# Designing a minibinder against a universal stress protein

Target, universal stress protein: MTERILVPYDGSAPSKKALEYTVEKFDDPAVTTLYVVPAPEGYWTAFEDDEMEAAEAGRAREQGQETLDEARETGTEHGHDVDTEVVTGKPDRAILDYAEDEEYDTIVMGSHGREGVSRVLLGSVAESVVRRSPIPVVVVR

Starting binder: SKEKIERIVERGKKEIERLRKEKKGPPPVPIILEPNPDEVFTVGVPDNMSIDDAVKLFRRVLQ

This is the structural model for those sequences.
């Protein structure tokens, strides 16, 4: 049975490491990379209405799709067709909801925490996902 | 080495057993695997995952 693996991916070094780990170490995985467009950070002084906020979100989605082109290229280099998906929301919630709604088997993700400071410290998104996920989560440091 | 991997796996298994008995942390439980100084994994093991399946996952992570 092919394992369905969700890899949160934003083009950062941790997310690239997580993706490369997944395609190298899992046996014939079905991989989807997930780019989460965060809710626009509060530019409370810059955004007077919903139309301006929506325009910024649209640009973020396009940038996310460009980042995911890179993820597909990485998959191809390892002999895998990596699926890509863009969702909008709070990163930890979006990762958890998508993994559950689409019935993934495992989440593999990187951590934006400070490497080398503490081996047990995770970035806030990774920690939230680990503590709340109904499926296994592998955080690659 | 295979011996090192199996020691790490057994330690992870014992930690799951310990944490589930204590009932102090909410599930899932985070298990830290450190095969070498430069390589650290954290595995979130949900409450509904059997220890046998968690051990299989640890081996996959470490190989």
């Amino acid at each position: 049975m092919t394992e369905r693996i969700l890899v949160p991916y934003d083009g950062s070094a941790p997310s690239k490491k997580a993706l490369e780990y997944t395609v190298e170490k899992f046996d014939d995985p079905a991989v989807t990379t997930l780019y989460v467009v965060p809710a626009p950070e509060g530019y409370w002084t810059a955004f007077e209405d919903d139309e301006m906020e929506a325009a910024e979100a649209g640009r973020a989605r396009e940038q996310g799709q460009e980042t995911l082109d890179e993820a597909r290229e990485t998959g191809t280099e390892h002999g895998h067709d990596v699926d890509t998906e863009v969702v909008t929301g709070k990163p930890d919630r979006a990762i958890l909801d998508y993994a559950e709604d689409e019935e993934y088997d495992t989440i593999v993700m990187g951590s934006h925490g400070r490497e080398g400071v503490s081996r047990v410290l995770l970035g806030s998104v990774a920690e939230s996902v680990v503590r709340r996920s109904p499926i296994p989560v592998v955080v690659v440091r | 080495s295979k011996e090192k991997i199996e020691r790490i796996v057994e330690r992870g298994k014992k930690e799951i057993e310990r944490l589930r008995k204590e009932k102090k942390g909410p599930p899932p439980v985070p298990i830290i695997l450190e095969p070498n100084p430069d390589e650290v994994f954290t595995v979130g093991v949900p409450d509904n995952m059997s220890i046998d399946d968690a051990v299989k996952l640890f081996r996959r992570v470490l190989q």

All structures and binding outcomes described here were predicted by computation, and none was measured.

## The binder's second strand and second helix

The first candidate carried p.Val43Trp, p.Arg60Phe and p.Val61Ile. On the binder's second strand, Val43 had grazed target Val137. On its second helix, Arg60 had formed a salt bridge with target Glu3 and leaned on target Phe26, while Val61 had met target Val138 and hydrogen-bonded through its backbone to target Tyr21. When these mutations went in, predicted affinity fell steeply. No reliable complex emerged, perhaps partly because phenylalanine could not replace the charge pair. The starting binder remained the parent, meaning the best design so far, which was replaced only when a candidate beat it.

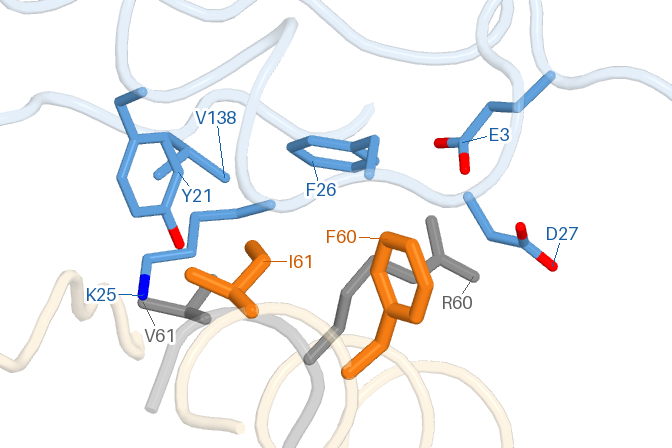
Binder mutations p.Arg60Phe and p.Val61Ile are overlaid on the parent's pose near target Glu3, Tyr21, Phe26 and Val138, with old side chains gray, new ones orange and target residues blue. These views use one predicted model apiece and draw its polar contacts as dashes; a bond that most other predictions lack is treated as absent in the text.

The next candidate combined p.Val40Gln, p.Phe41Trp and p.Arg60Tyr. Binder Val40 had rested against target Arg119 and Arg141, sharing a backbone hydrogen bond with the latter. Binder Phe41 had covered target Tyr21 and Val140, and Arg60 had paired with target Glu3. The computed binding verdict was strongly unfavorable. The binder could not be placed with confidence, so crowding by tryptophan and loss of the salt bridge were only possible explanations.

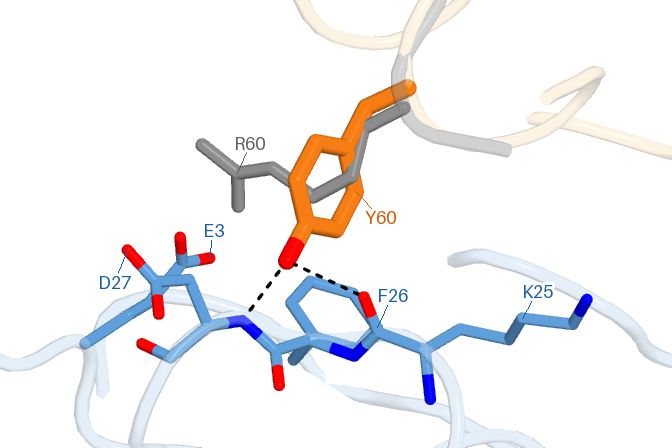
Binder mutation p.Arg60Tyr is shown with target Glu3, Lys25, Phe26 and Asp27.

Then came p.Pro30Gln, p.Gly44Phe and p.Pro46Trp. In the binder, Pro30 had brushed target Val130, Gly44 had bonded backbone to backbone with target Val137, and Pro46 had nestled against the target loop of Pro134, Ile135 and Pro136. This binder was predicted to underperform the parent by far. Its position was unresolved; plausibly, large aromatic rings did not fit where compact residues had allowed a close approach.

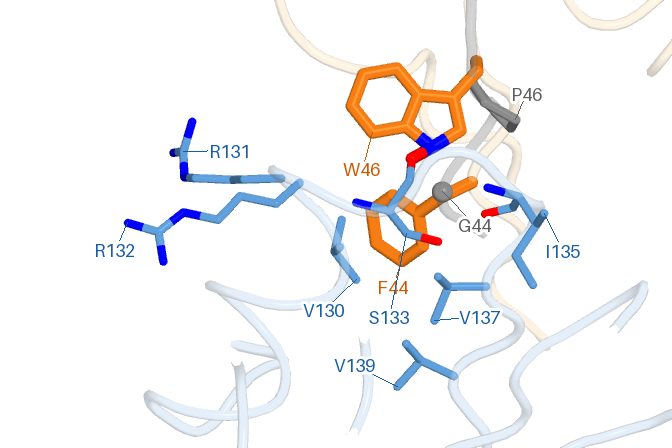
Binder mutations p.Pro46Trp and p.Gly44Phe appear with target Val130, Ile135, Val137 and Val139.

Another candidate joined p.Pro28Asp, p.Thr42Leu and p.Pro46Tyr. Binder Pro28 had lain against target Arg131 and Arg132, and Pro46 against the target's proline-rich loop. Binder Thr42 had touched target Leu122 and Val139, pairing with the latter's backbone. Compared with the parent, the set was predicted to reduce affinity greatly. With no dependable structure, the cause stayed open, although tyrosine may have been too bulky to replace proline.

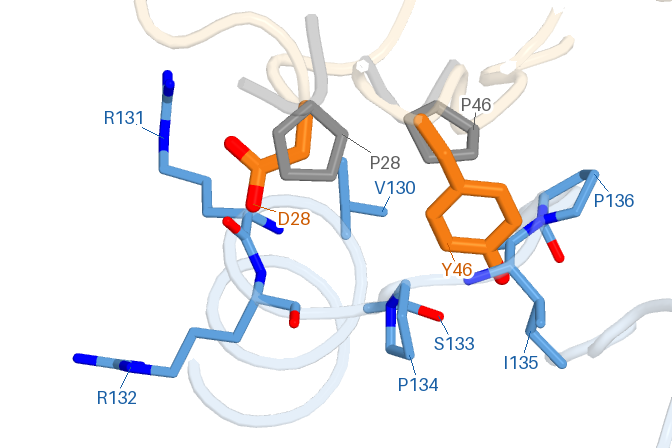
Binder mutations p.Pro46Tyr and p.Pro28Asp are overlaid on the parent's pose beside target Arg131, Arg132, Pro134 and Pro136.

## The binder's loops and the target's strand edge

The mutations p.Pro30Ile, p.Glu34Arg and p.Asn48Gly followed. Binder Pro30 and Asn48 had only skimmed target Val130 and Pro134, respectively, whereas binder Glu34 had formed a salt bridge with target Arg119. With these changes in place, modelled affinity dropped sharply. No trustworthy pose was found. Placing a positive charge opposite an arginine may have turned attraction into repulsion.

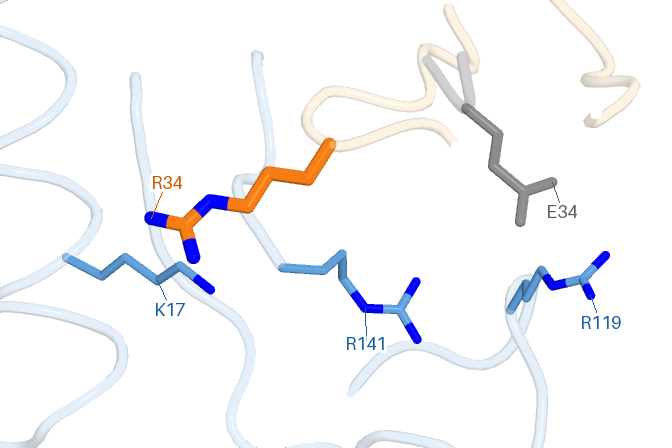
Binder mutation p.Glu34Arg is overlaid on the parent's pose near target Lys17, Arg119 and Arg141.

The next candidate carried p.Pro26Asn, p.Thr42Ile and p.Leu57Phe. In the binder, loop residue Pro26 had lacked a steady partner, Thr42 had touched target Leu122 and Val139, and helical Leu57 had met target Pro136 and Val138. The predicted binding verdict was favorable, and this candidate became the parent. Binder Ile42 kept the backbone bond to target Val139 and packed against target Leu122 and Arg141. Binder Phe57 retained leucine's partners and also reached target Thr106, while Asn26 stayed free. Exchanging a hydroxyl for hydrocarbon and widening the helix's side chain probably buried more nonpolar surface, though neither change was tested alone.

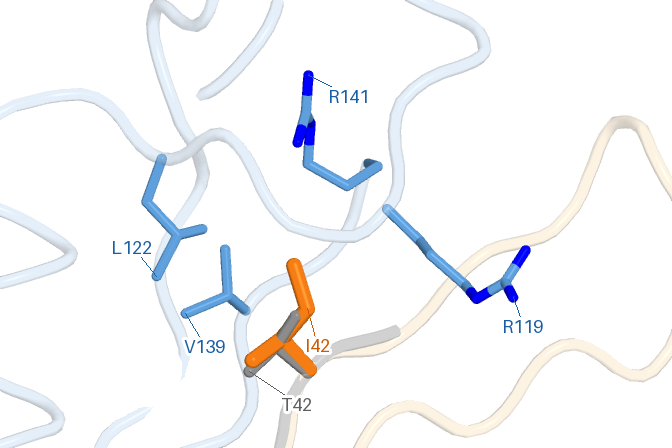
Binder mutation p.Thr42Ile is shown among target Arg119, Leu122, Val139 and Arg141.

This parent received p.Lys21Arg, p.Asp38Glu and p.Val40Met. Binder Lys21 and Asp38 had made no lasting contact, while Val40 had lain against target Arg119 and Arg141. The resulting binder underperformed the parent in the prediction. Its Met40 kept valine's contacts, its Phe41 gained target Val138, and its Pro27 replaced Pro28 against target Arg131. These small shifts did not explain the decline.

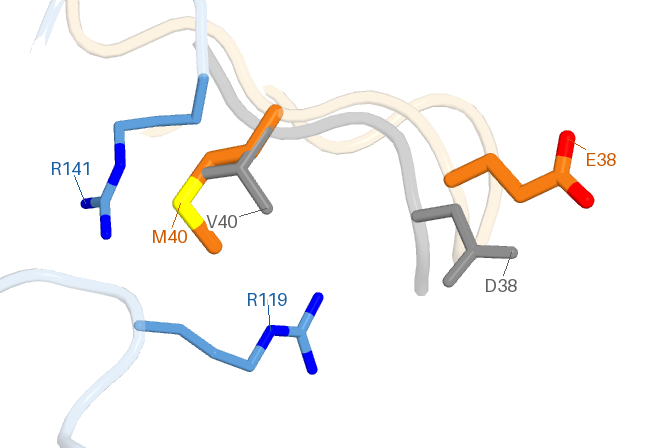
Binder mutations p.Val40Met and p.Asp38Glu appear with target Arg119 and Arg141.

Next were p.Ile32Glu, p.Ile42Tyr and p.Phe57Asn. In the binder, first-strand Ile32 had covered target Val120, Ile42 had met target Leu122 and Arg141, and Phe57 had spanned target Thr106, Pro136 and Val138. Relative to the parent, the mutations were predicted to weaken binding severely. No convincing complex formed, probably because polar groups now faced several largely nonpolar patches, where shedding water would bring little return.

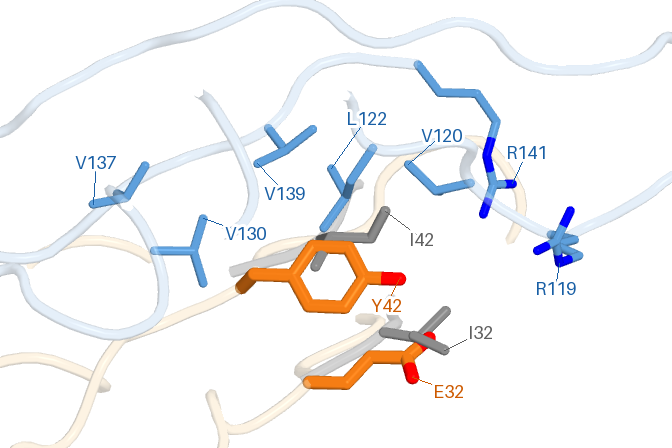
Binder mutations p.Ile42Tyr and p.Ile32Glu are drawn with target Val120, Leu122, Val139 and Arg141.

Another candidate combined p.Phe41Gln, p.Phe57Val and p.Arg60Ala. Binder Phe41 had contacted target Tyr21 and Val140, Phe57 the patch around target Pro136, and Arg60 target Glu3. Once the mutations were introduced, computed affinity fell a long way. The binding geometry was uncertain, but removing both rings and the charge likely stripped away packing and electrostatic attraction together.

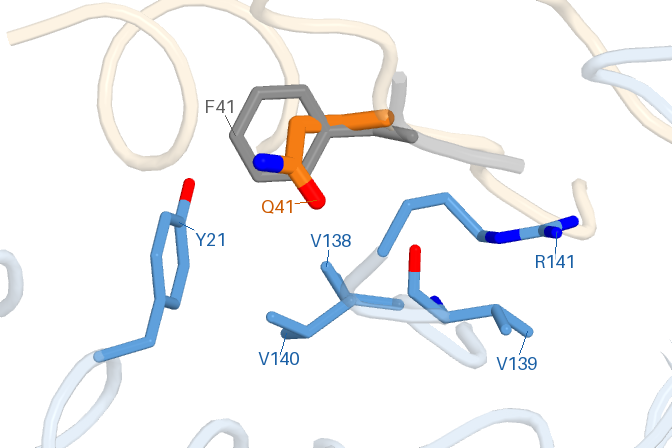
Binder mutation p.Phe41Gln is shown near target Tyr21, Val138 and Val140.

## The binder's strands against target Val120 and Val130

The set p.Pro30Gln, p.Ile32Arg and p.Gly44Leu altered both binder strands. There, Pro30 had grazed target Val130, Ile32 had rested on target Val120, and Gly44 had paired with the backbone of target Val137. The modelled binding verdict was heavily unfavorable. No pose could be trusted. Leucine may have obstructed strand pairing, and arginine was probably a poor partner for valine.

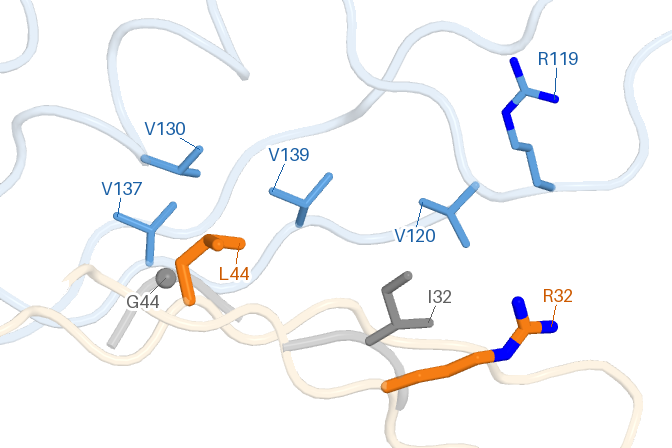
Binder mutations p.Gly44Leu and p.Ile32Arg appear with target Arg119, Val120, Val130 and Val137.

Then came p.Pro28Ile, p.Ile32Ser and p.Ile42Tyr. Binder Pro28 had touched target Arg131, Ile32 target Val120, and Ile42 target Leu122 and Arg141. This binder was expected to underperform the parent. Its Ile28 reached target Leu122, Val130 and Arg131, and its Lys24 and Asn26 gained hydrogen bonds nearby. Its Tyr42 kept target Leu122 and the strand pairing, so the ring could be accommodated. However, binder Ser32 disengaged, Glu34 lost its bridge to target Arg119, and Val40 and Tyr42 let go of target Arg141. The gains apparently did not repay those losses.

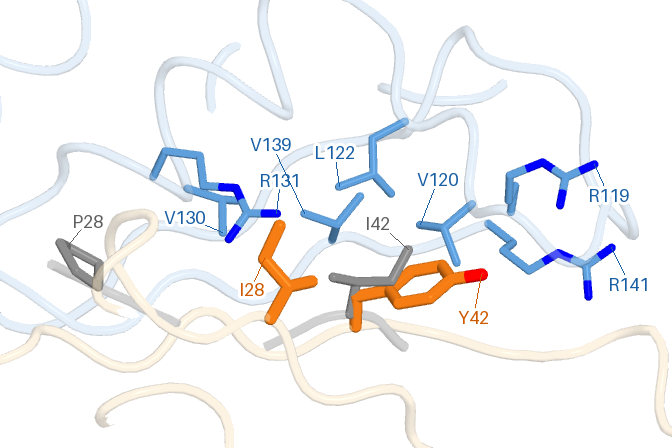
Binder mutations p.Ile42Tyr and p.Pro28Ile are shown with target Leu122, Val130, Arg131 and Val139.

The following candidate held p.Ile32Thr, p.Gly44Ala and p.Arg60Lys. The original binder residues had engaged target Val120, the backbone of target Val137 and target Glu3, respectively. Against the parent, these mutations were predicted to reduce affinity. Binder Ala44 kept the backbone bond and added packing with target Val130 and Val137, and Lys60 preserved the salt bridge. Binder Thr32, however, had no stable partner, while Glu34 lost its bridge to target Arg119 and Ile42 lost target Arg141. Loosening around target Val120 thus seemed a likelier cause than alanine's methyl group.

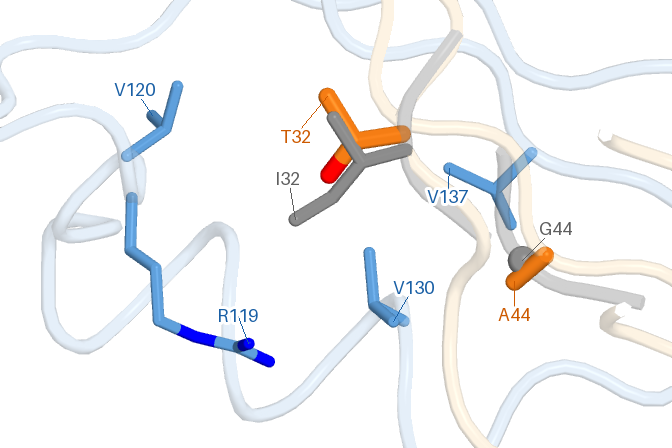
Binder mutations p.Gly44Ala and p.Ile32Thr are drawn beside target Arg119, Val120, Val130 and Val137.

Next came p.Gly44Met, p.Pro46Trp and p.Arg60Glu. Binder Gly44 had paired with target Val137, Pro46 had fitted against the target's proline-rich loop, and Arg60 had bridged to target Glu3. When these entered the binder, predicted affinity plunged. No settled arrangement emerged. Bulk at the strand's end and repulsion between glutamates were both plausible causes.

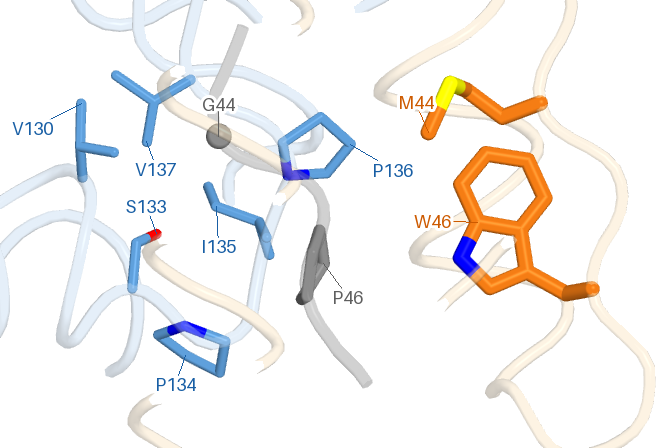
Binder mutations p.Pro46Trp and p.Gly44Met are overlaid on the parent's pose near target Val130, Pro134, Pro136 and Val137.

## The interface rim and the patch around target Tyr21

The mutations p.Pro27Gly, p.Glu39Thr and p.Asn48Thr all lay in binder loops. Pro27 and Glu39 had made no persistent contact, while Asn48, in this parent, had hydrogen-bonded to the backbone of target Pro134. The computed binding verdict was favorable, and all three were carried forward in a new parent. Binder Gly27 and Thr39 remained unengaged, and Thr48 only brushed target Pro134. The contacts did not account for the gain; relief of loop strain was one untested possibility.

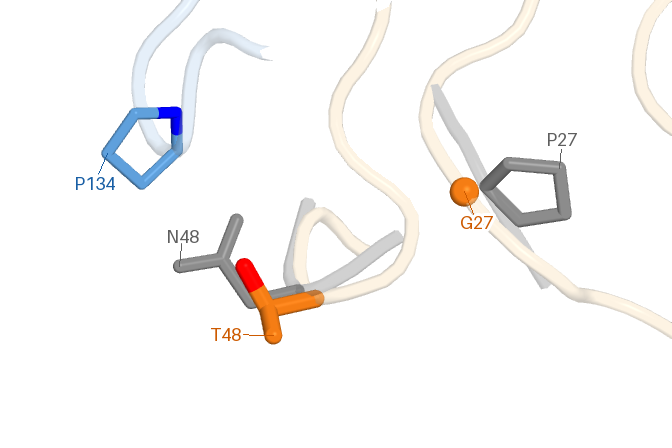
Binder mutations p.Asn48Thr and p.Pro27Gly are shown with target Pro134.

That parent received p.Ile32Glu, p.Met49Ile and p.Val61Phe. Binder Ile32 had covered target Val120, Met49 had touched target Pro136, and Val61 had engaged target Tyr21 and Val138. The candidate was predicted to trail the parent by a wide margin. Its Ile49 kept methionine's contact and its Phe61 added packing with target Tyr21 and Phe26, but its Glu32 scarcely reached target Arg119 and Val120, and its Ile42 lost target Arg141. A charge in place of a hydrophobic contact probably cost more than any benefit from the new ring.

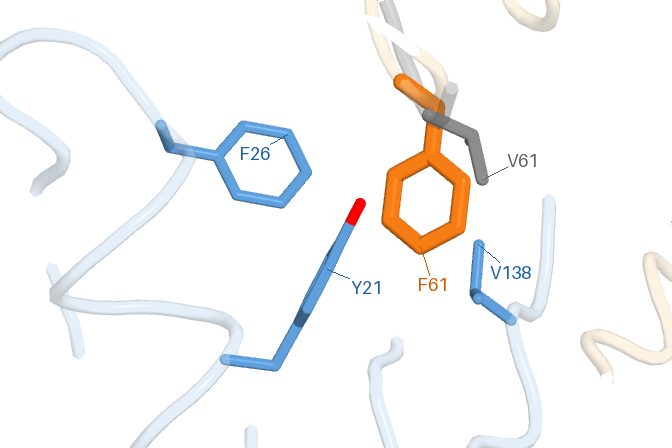
Binder mutation p.Val61Phe appears with target Tyr21, Phe26 and Val138.

Another candidate joined p.Phe41Ile, p.Phe57Tyr and p.Val61Phe. Binder Phe41 had spanned target Tyr21 and Val140, Phe57 had covered target Thr106, Pro136 and Val138, and Val61 had met target Tyr21 and Val138. Compared with the parent, the trio was predicted to cut affinity sharply. Binder Ile41 lost target Val140, and Tyr57 hydrogen-bonded to target Thr106 instead of packing against it. Binder Phe61 gained aromatic neighbors but lost its backbone bond to target Tyr21. Isoleucine's shorter reach and the cost of burying a hydroxyl may both have contributed.

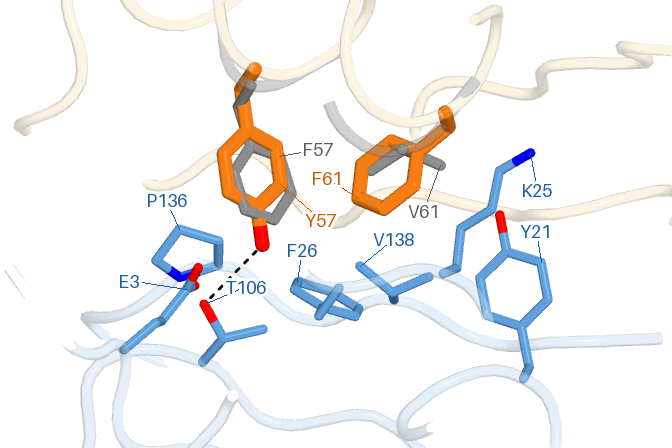
Binder mutations p.Phe57Tyr and p.Val61Phe are drawn with target Tyr21, Phe26, Thr106, Pro136 and Val138.

Then came p.Glu34Arg, p.Phe41Ile and p.Gln63Ile. Binder Glu34 had paired with target Arg119, Phe41 had lain across target Tyr21 and Val140, and terminal Gln63 had grazed target Lys25. With these mutations installed, modelled affinity fell. Binder Arg34 found another salt bridge, to target Glu115, and the backbone of Ile63 bonded to target Lys25. Binder Ile41 again missed target Val140, and Val61 lost target Val138, suggesting that the new polar links did not make up for thinner packing.

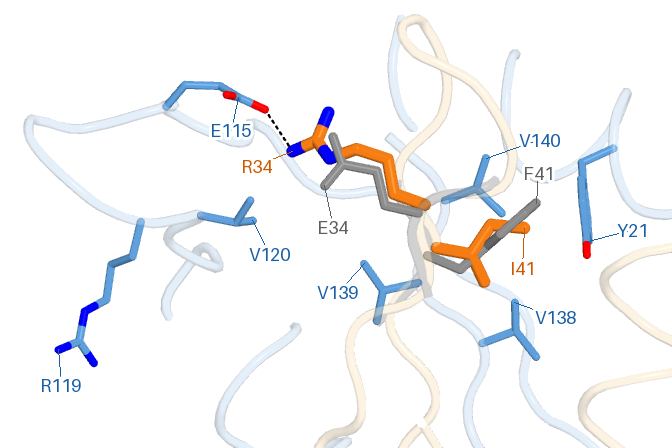
Binder mutations p.Phe41Ile and p.Glu34Arg are shown near target Tyr21, Glu115, Arg119 and Val140.

## The binder loops facing the target's arginines

The next candidate carried p.Pro30Leu, p.Asn36Ile and p.Val40Asp. Binder Pro30 and Asn36 had lightly touched target Val130 and Arg119, respectively, while Val40 had held target Arg141 through packing and a backbone bond. The predicted binding verdict was strongly unfavorable. Binder Leu30 settled on target Val130, Ile36 had no steady partner, and Asp40 traded valine's interactions for a salt bridge to target Arg141. Packing against target Val120, Arg132 and Val138 also diminished. An exposed charge pair was probably a poor substitute for backbone pairing.

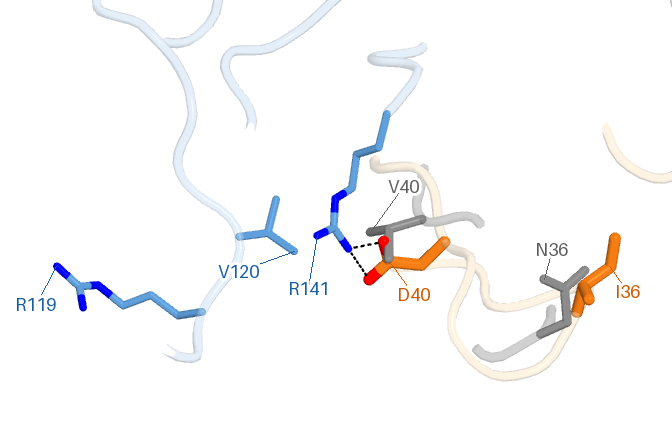
Binder mutations p.Val40Asp and p.Asn36Ile appear with target Arg119, Val120 and Arg141.

The mutations p.Pro28Glu, p.Phe57Ile and p.Gln63Glu were tried together. Binder Pro28 had leaned on target Arg131 and Arg132, Phe57 had covered target Thr106, Pro136 and Val138, and Gln63 had skimmed target Lys25. This binder was computed to fall far short of the parent. Its Glu28 left the arginines for target Val130 and the backbone of target Ser133, and its Glu63 made a backbone bond to target Lys25. Its Ile57 retained only target Pro136, and its Ile42 lost target Arg141. Reduced hydrophobic coverage was a likely contributor.

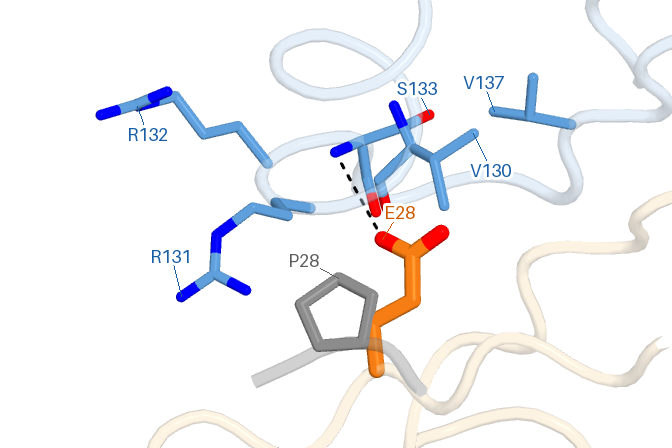
Binder mutation p.Pro28Glu is shown with target Val130, Arg131, Arg132 and Ser133.

## The whole interface

The best design carried p.Pro26Asn, p.Pro27Gly, p.Glu39Thr, p.Thr42Ile, p.Asn48Thr and p.Leu57Phe. It was predicted to bind far better than the starting binder, with a confidently modelled interface.

Final binder: SKEKIERIVERGKKEIERLRKEKKGNGPVPIILEPNPDTVFIVGVPDTMSIDDAVKFFRRVLQ

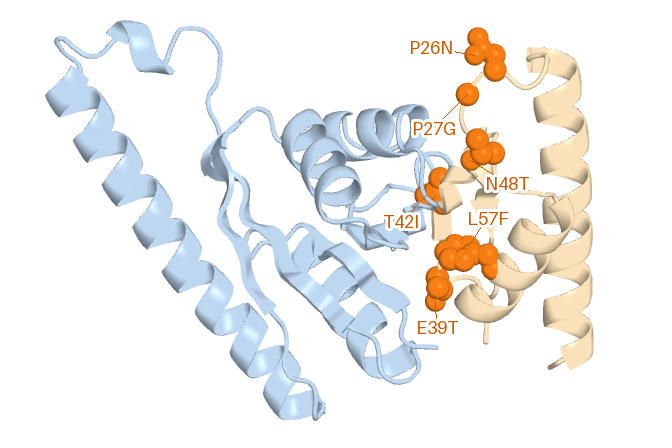
The final complex is shown with the target pale blue, the binder pale orange and the side chains that differ from the start as orange spheres.

The predictions favored a binder that paired with the target's strand edge, using the backbones of binder positions 40, 42 and 44 to bond to target Arg141, Val139 and Val137. Valine suited position 40 and isoleucine position 42, with glycine at 44 and proline at 46 keeping the approach compact. Around this core, they favored hydrophobic cover: binder Ile32 on target Val120, Phe41 across target Tyr21 and Val140, Phe57 over target Thr106, Pro136 and Val138, and Val61 on target Val138. At the rim, binder Glu34 and Arg60 complemented target Arg119 and Glu3.

The predictions disfavored bulky side chains at binder positions 44 and 46, polar or charged ones at 32, replacement of either phenylalanine, and loss or reversal of the rim charges. Because mutations always came in groups, each preference remained an inference. Across the candidates, added contacts generally did not rescue predicted binding once strand pairing or hydrophobic cover had been given up.